Designing a helical minibinder for a SnoaL-like protein

How can a small protein cover oily side chains without stranding the polar groups around them? This site on a SnoaL-like domain-containing protein from Cyanophyceae mixes hydrophobic residues with charges and exposed backbone, which need partners when water is displaced. All structures and binding effects here are computed estimates that only experiments could confirm.

Target sequence: MFHCYSQAQITVLRNTVVDMGFEEGIAPSKYPTEAEPLFAREQPASTKVTIEGVTEPTVLKYIEALNTDNFEAALALFTPDGALQPPFQKPIVGRDAIGAYMRTEAQGLNIMPSGGISEVLPDGSKQIKVTGKVQTPWFGVQIGMNIGWRFLLNSEGKIFFVAIDMLASPEELMNYPAA

Starting binder, 75 residues forming two helices: SNLSPEERREIVEEARELMREIQRYIDELLRRRRRVREEGLDSEEAREEFERLSQSMGRLIFMYPALRRIIRENQ

Modelled complex:
């Protein structure tokens, strides 16, 4: 029985790590970690962003802002009470909380979108789903991670919700817009 | 929720332990990916394995922000 959200989160994350260890054939270790990975920062991608199937200026500006660590520009694209949901986490609500998250966790990301789909929902809001890769500088090599973004924009083109999903396989990547 | 100071310390300790285990998994996946590259990426099979290892590391890397948030919320 879980008494708080943190206990439930740790259990989900631990189960995920255990499953990945099984999938990769990595034995649990009780001995000290080998040498720390050498980190080398990759150069940022070009700030010019185009996305096949997506023309909404808000989405393009959001990615450009993150690719230049311009968190103020990114935050201005949200409604004041908007939310960002990172992988493995509950949504982060409000510009102040989202800003703290970005400054702590989103520096140096290199987002390379590949395509997406935009649609108007019955309530008049827009849903834009984008797929692409994100490079991370944390482990000394370029690590390309397949990512899906699901943006919800209000009638003024502001983000009131964005979720970030890890896409582990070509099938997940191909099927993400249909989900 | 109203957790005791001891319960909070246990949550932080578990999160830190999991971060260390994730680091060990990432180190092993890096070694495997390096071997695949050193053996050559001439075949589609080798390129697919290189990419698969990269995606697995990415999943692990994105768990760190979640664990850091748990630690911050319980200190």
């Amino acid at each position: 029985m879980f008494h708080c959200y943190s206990q439930a989160q740790i259990t989900v994350l631990r189960n995920t790590v255990v499953d990945m260890g099984f999938e990769e054939g990595i034995a649990p270790s009780k001995y000290p970690t080998e040498a720390e990975p050498l980190f080398a920062r990759e150069q940022p991608a070009s700030t010019k962003v185009t996305i096949e199937g997506v023309t909404e200026p808000t989405v393009l500006k959001y990615i450009e802002a993150l690719n230049t660590d311009n968190f103020e520009a990114a935050l201005a694209l949200f409604t004041p009470d908007g939310a960002l949901q990172p992988p493995f986490q509950k949504p982060i609500v409000g510009r102040d909380a989202i800003g703290a998250y970005m400054r702590t966790e989103a520096q140096g990301l290199n987002i390379m979108p590949s395509g997406g789909i935009s649609e108007v929902l019955p309530d008049g809001s827009k849903q834009i789903k984008v797929t692409g890769k994100v490079q991370t500088p944390w482990f000394g090599v370029q690590i390309g991670m397949n990512i899906g973004w699901r943006f919800l924009l209000n009638s003024e083109g502001k983000i009131f919700f964005v979720a970030i999903d890890m896409l582990a396989s070509p099938e997940e990547l191909m099927n993400y817009p249909a989900a | 929720s109203n957790l005791s100071p001891e319960e909070r310390r246990e949550i932080v300790e578990e999160a830190r332990e999991l971060m260390r285990e994730i680091q060990r998994y990432i180190d092993e996946l890096l070694r495997r990916r390096r071997r695949v590259r050193e053996e050559g990426l001439d075949s589609e099979e080798a390129r697919e394995e290189f990419e698969r290892l990269s995606q697995s590391m990415g999943r692990l890397i994105f768990m760190y922000p979640a664990l850091r948030r748990i630690i911050r919320e319980n200190q």

Changes are always to the binder, and residues given three-letter names are the target's unless marked otherwise. Each round is compared with the current lead, initially the starting design.

What happens on changing leucine 18 and arginine 59 both to tyrosine?

Result: Predicted affinity is higher, and both changes are kept. The arginine touched only Met20, whereas tyrosine 59 also reaches Phe88, Met166 and Ala168 and hydrogen-bonds to the Met166 backbone. Position 18 keeps Leu13 and Arg14 but loses Val17. Better hydrophobic coverage at 59 is a plausible cause, though the changes came together.

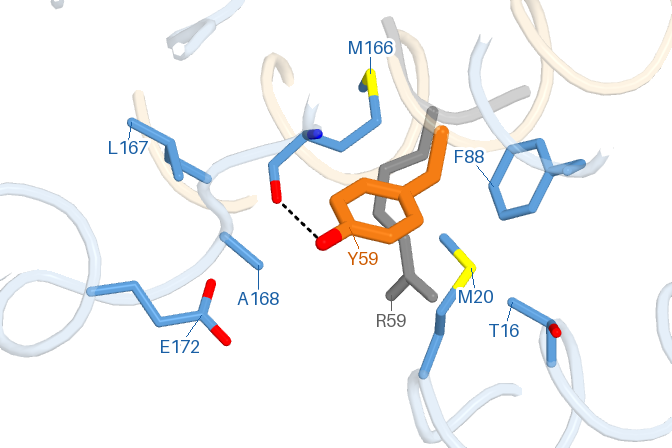
Arginine 59 to tyrosine near Met20, Phe88 and Met166, with the old side chain gray, the new orange and target residues blue. Each close-up shows one of several predicted models, with close polar atoms joined by dashes; the discussion ignores those that don't recur across predictions.

What about glutamate 14 to arginine, leucine 60 to glutamate and phenylalanine 62 to methionine?

Result: These are predicted to weaken binding greatly, and no reliable pose emerges. The glutamate paired with Arg14, the leucine lay against Met20 and Phe22, and the phenylalanine met Pro87, Phe88, Met145 and Met166. Repulsion, a buried charge and the missing ring could each contribute.

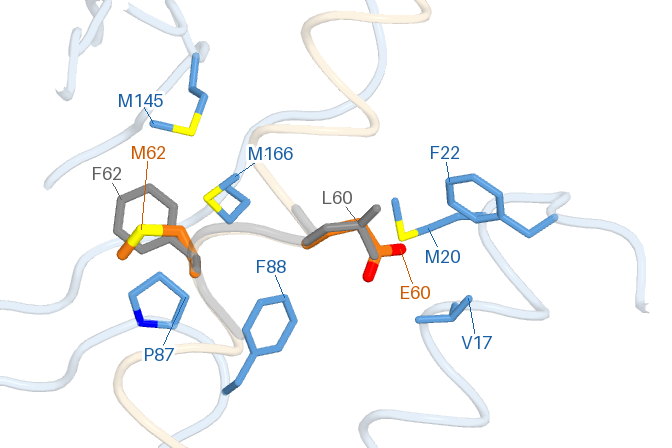
Phenylalanine 62 to methionine and leucine 60 to glutamate, overlaid on the earlier pose near Phe88 and Met20.

How do arginine 24 to methionine, leucine 30 to tyrosine, glutamine 55 to phenylalanine and arginine 72 to tyrosine fare?

Result: The variant scores below the current lead. Position 24 still touches Pro28, tyrosine 30 bonds to Glu36, and phenylalanine 55 finds Met166 and Ala168. These gains may not repay losing the glutamine's bond to the Asn146 backbone and arginine 72's salt bridge with Glu105.

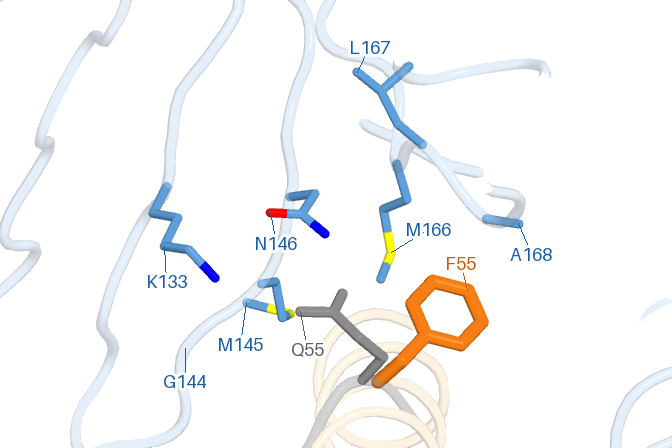
Glutamine 55 to phenylalanine near Met145, Asn146 and Met166.

What follows from glutamine 55 to threonine, serine 56 to threonine, isoleucine 61 to leucine and arginine 69 to leucine?

Result: Predicted affinity is far lower. The binder cannot be placed with confidence, so any explanation is tentative, but the glutamine and arginine had supplied hydrogen bonds to Asn146, Gln89 and Lys90.

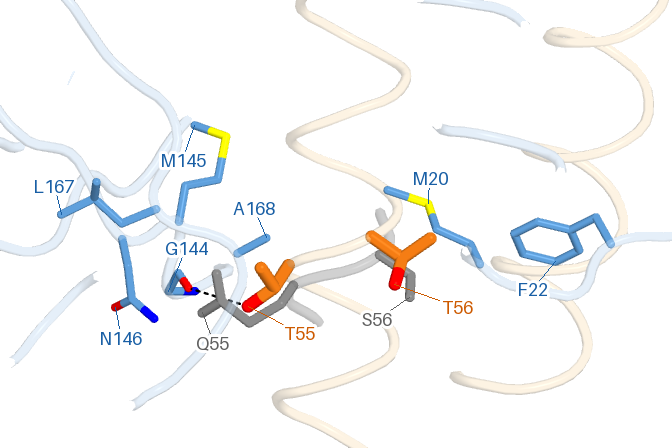
Glutamine 55 and serine 56 to threonine near Asn146 and Met20.

And glutamate 14 to tryptophan, leucine 30 to tyrosine, isoleucine 61 to leucine and phenylalanine 62 to valine?

Result: The set is predicted to be very damaging, again without a trustworthy pose. Valine may be too small to replace the ring against Phe88 and Met145, but its effect is not isolated.

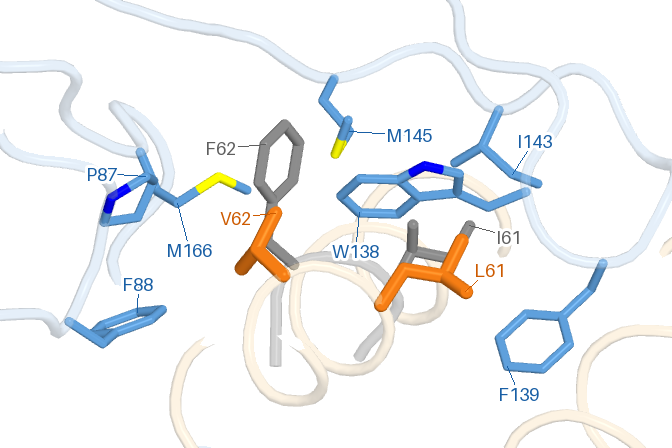
Phenylalanine 62 to valine and isoleucine 61 to leucine near Phe88 and Trp138.

What does proline 65 to isoleucine do alone?

Result: It is predicted to strengthen binding and is carried forward. Both residues rest against Glu105, while elsewhere one backbone hydrogen bond is gained and another lost. The contacts explain little; removing proline may steady the second helix.

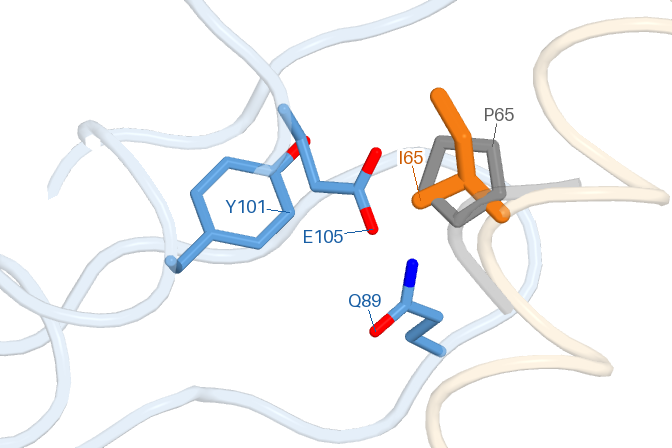
Proline 65 to isoleucine near Tyr101 and Glu105.

What comes of tyrosine 18 to aspartate, phenylalanine 50 to tryptophan, tyrosine 59 to tryptophan and isoleucine 61 to leucine?

Result: This scores far below the current lead, and the pose shifts. Aspartate loses the tyrosine's contacts with Leu13, Arg14 and Val17, suggesting that a short acid suits this largely oily patch poorly. Tryptophan 59 retains Phe88 and Met166, leucine 61 retains Trp138, and position 50 still has no steady partner.

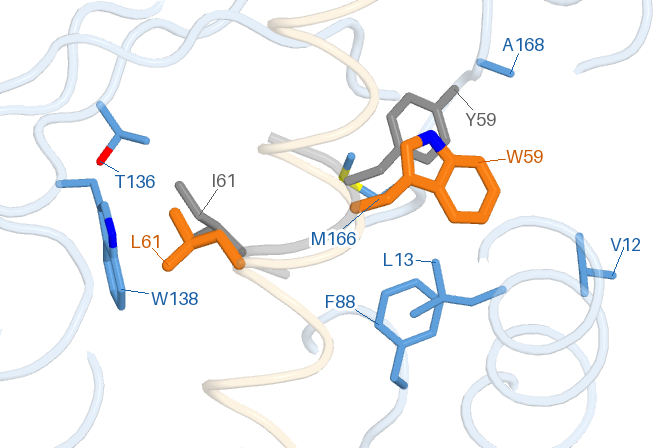
Tyrosine 59 to tryptophan and isoleucine 61 to leucine near Phe88 and Trp138.

How does glutamate 14 to aspartate fare?

Result: It is predicted to be tolerated, scoring about level with the current lead, which stays. The shorter acid loses the Arg14 salt bridge and only grazes Ile10, so that bridge seems dispensable.

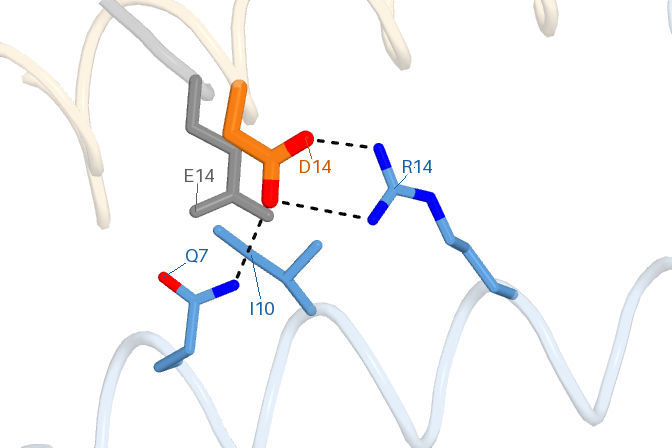
Glutamate 14 to aspartate near Ile10 and Arg14.

What if glutamate 14 to aspartate comes with tyrosine 18 to leucine and isoleucine 61 to leucine?

Result: The trio is predicted to be advantageous and becomes the current lead. Leucine 18 keeps Leu13 and Arg14, and leucine 61 keeps Trp138 but loses Ile143. New contacts elsewhere, including binder Ile22 with Val17 and binder Gln23 with Trp138, suggest a better-seated first helix. Since aspartate alone made little difference, one or both leucines probably matter.

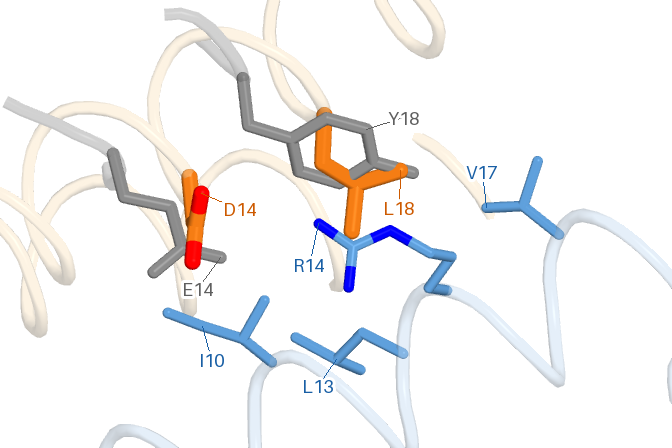
Tyrosine 18 to leucine and glutamate 14 to aspartate near Ile10, Leu13 and Arg14.

What is the effect of isoleucine 11 to glutamate?

Result: Predicted affinity is lower. Glutamate adds hydrogen bonds to Ser6 and the Gln7 backbone, where isoleucine simply packed, but binder Asn74 loses its own bond to Ser6. Stripping water from the charge may cost more than the new bonds return.

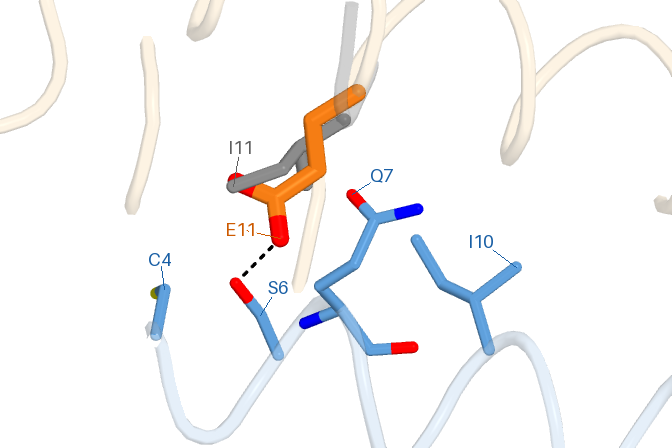
Isoleucine 11 to glutamate near Ser6 and Gln7.

What about arginine 16 to lysine, arginine 31 to methionine and alanine 66 to glutamine?

Result: Together they are predicted to weaken binding sharply. Lysine loses the Glu34 salt bridge, and position 31 remains peripheral. Glutamine bonds to Gln89, but may crowd the space beside Phe88 that alanine occupied.

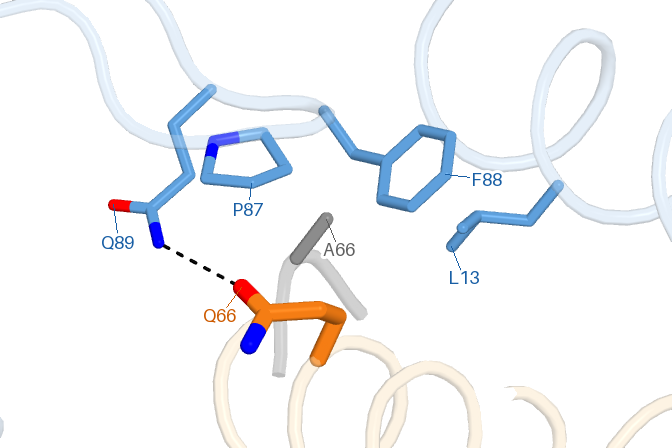
Alanine 66 to glutamine near Phe88 and Gln89.

How do leucine 18 to glutamate and arginine 72 to phenylalanine compare with the current lead?

Result: They score far below it, with a shifted pose. Packing against Leu13 and Arg14 disappears, as does the arginine's bridge to Glu105. An acid at 18 again accompanies a large drop, though again not alone.

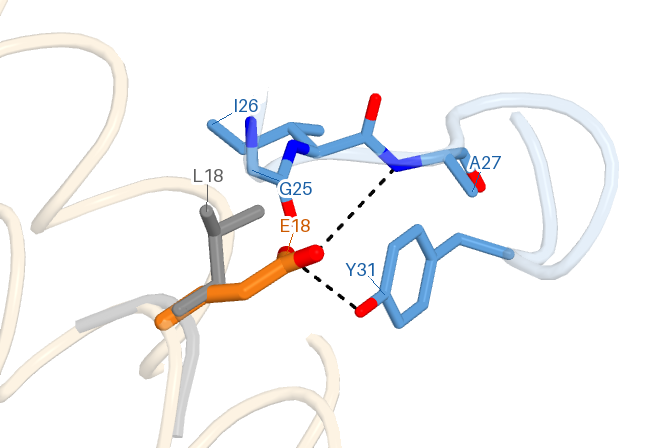
Leucine 18 to glutamate near Ile26 and Tyr31, with the old binder overlaid on the new pose.

What happens with arginine 24 to tyrosine and arginine 33 to phenylalanine?

Result: The pair is predicted to be highly damaging. The arginines touched Pro28 and bonded to the Gln142 backbone, respectively, while neither ring finds a lasting partner. These loops may suit flexible, polar side chains better.

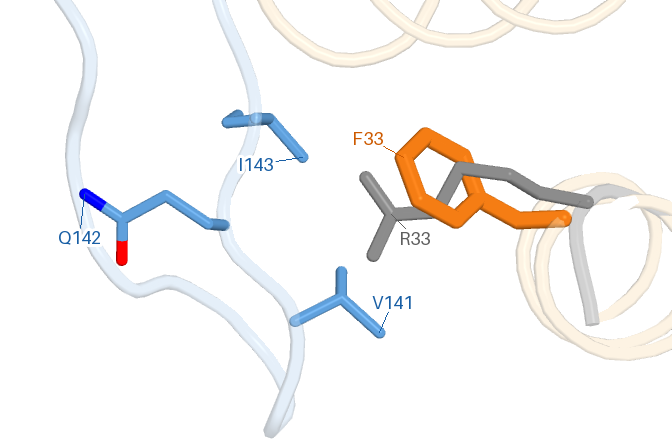
Arginine 33 to phenylalanine near Gln142, with the old binder overlaid on the new pose.

And aspartate 14 to serine, alanine 15 to valine, arginine 68 to alanine and glutamate 73 to aspartate?

Result: Predicted affinity is much lower, and the binder adopts a different pose. Serine bonds to Gln7, valine still meets Ile10, and position 73 stays unengaged. Position 68 trades its Glu105 salt bridge for contact with Phe139, perhaps removing an anchor.

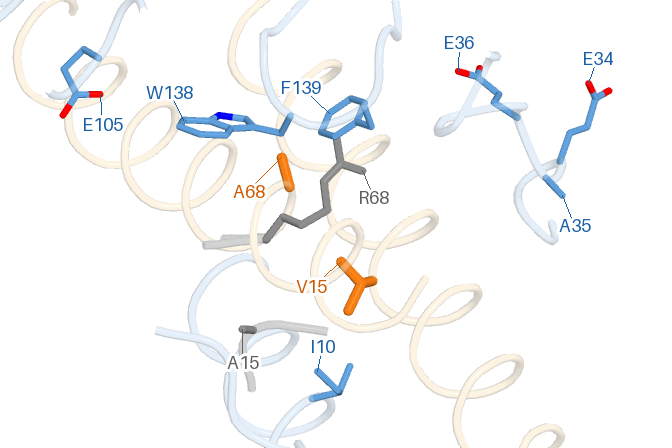
Arginine 68 to alanine and alanine 15 to valine, with Glu105, Phe139 and Ile10.

What follows from isoleucine 11 to alanine, glutamine 23 to methionine, glutamate 51 to glutamine and leucine 53 to alanine?

Result: Binding is predicted to weaken. Methionine lies against aromatic residues but gives up glutamine's hydrogen bonds to the loop from Ser29 to Thr33. Position 51 loses its Lys133 salt bridge and position 11 most of its packing, so several losses may add up. Position 53 has no steady contact either way.

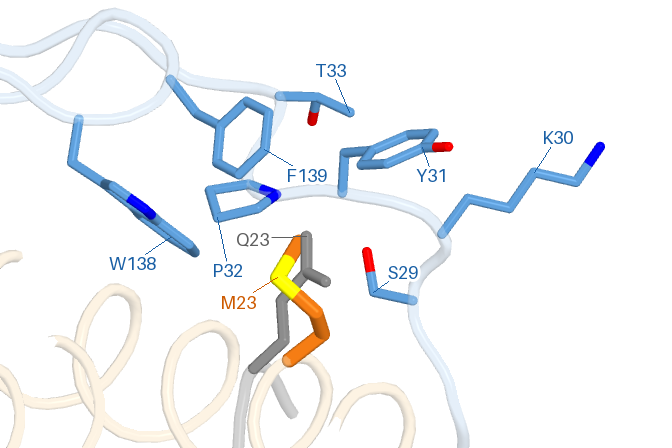
Glutamine 23 to methionine near Ser29, Thr33 and Trp138.

What do glutamate 28 to alanine, arginine 31 to glutamate, arginine 68 to glutamate and arginine 69 to lysine do?

Result: The variant scores far below the current lead, and the pose moves. Position 28 releases Ile26, and lysine loses arginine's bonds to Gln89 and the Lys90 backbone. Glutamate 68 cannot pair with Glu105 and may be repelled by it.

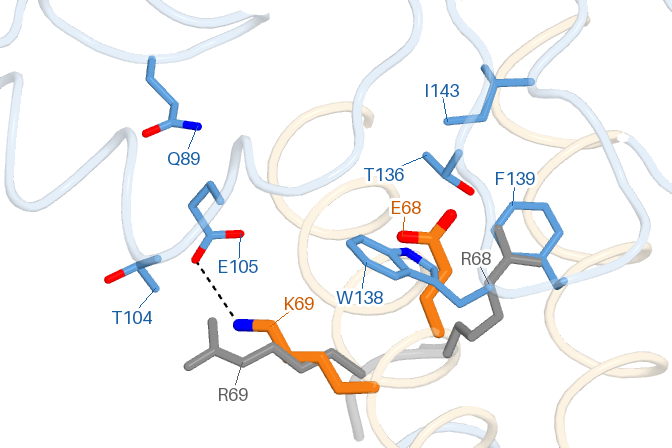
Arginine 69 to lysine and arginine 68 to glutamate near Gln89 and Glu105.

How do leucine 3 to alanine, leucine 29 to methionine, methionine 57 to alanine and tyrosine 59 to isoleucine fare?

Result: Predicted affinity is higher, and all are kept. Isoleucine holds Phe88 and Met166 and picks up Met20, giving up Ala168 and residues beyond it. Positions 29 and 57 keep Phe22 and Ile143, respectively, while position 3 releases Cys4. Binder Leu30 and Leu61 now reach Ile143, so smaller side chains may allow a closer fit.

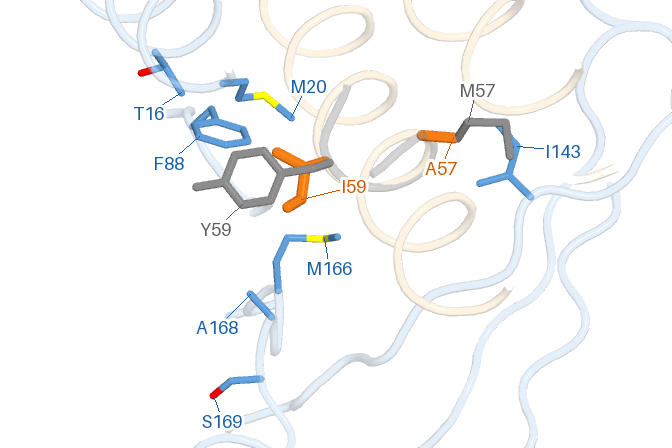
Tyrosine 59 to isoleucine and methionine 57 to alanine near Met20, Phe88 and Ile143.

What comes of arginine 20 to proline, serine 54 to asparagine and arginine 72 to lysine?

Result: These are predicted to be severely damaging, and the pose shifts. Position 54 loses its bond to the Gly144 backbone, and position 72 leaves Thr104 for Trp138. Arginine 20 hardly touched the target, but proline there may distort the first helix.

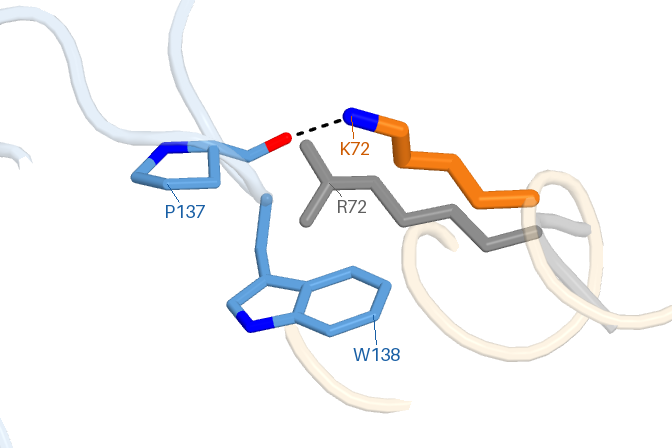
Arginine 72 to lysine near Pro137 and Trp138, with the old binder overlaid on the new pose.

The best design comes from round seventeen and scores far above the start, with a confidently modelled interface. It differs from the start at binder Ala3, Asp14, Met29, Ala57, Ile59, Leu61 and Ile65.

Final sequence: SNASPEERREIVEDARELMREIQRYIDEMLRRRRRVREEGLDSEEAREEFERLSQSAGILLFMYIALRRIIRENQ

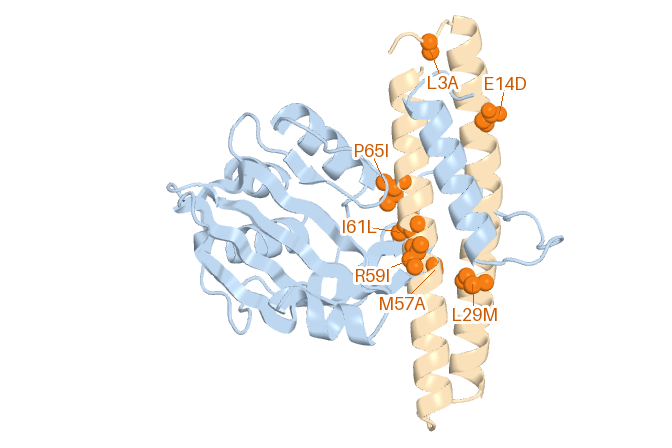
The final complex, with the target pale blue, the binder pale orange and side chains that differ from the start as orange spheres.

So what does this target want? The predictions favor a hydrophobic centre: binder Ile59, Phe62 and Met63 around Phe88, binder Leu60 against Met20 and Phe22, binder Leu30 and Leu61 against Trp138 and Ile143, and binder Leu18 against Leu13. Small residues fit at binder positions 57 and 66.

Around that centre they favor matched polar partners: binder Gln23 for Ser29 and Thr33, binder Arg33, Ser54, Gln55 and Arg69 for exposed target backbone, and binder Arg16, Glu51 and Arg68 for Glu34, Lys133 and Glu105, respectively.

Single changes favor isoleucine over glutamate at 11 and over proline at 65. Less directly, grouped changes argue against acids at 18, 60 or 68, losing the ring at 62, proline at 20, and replacing the rim's hydrogen-bonding side chains with aromatic ones.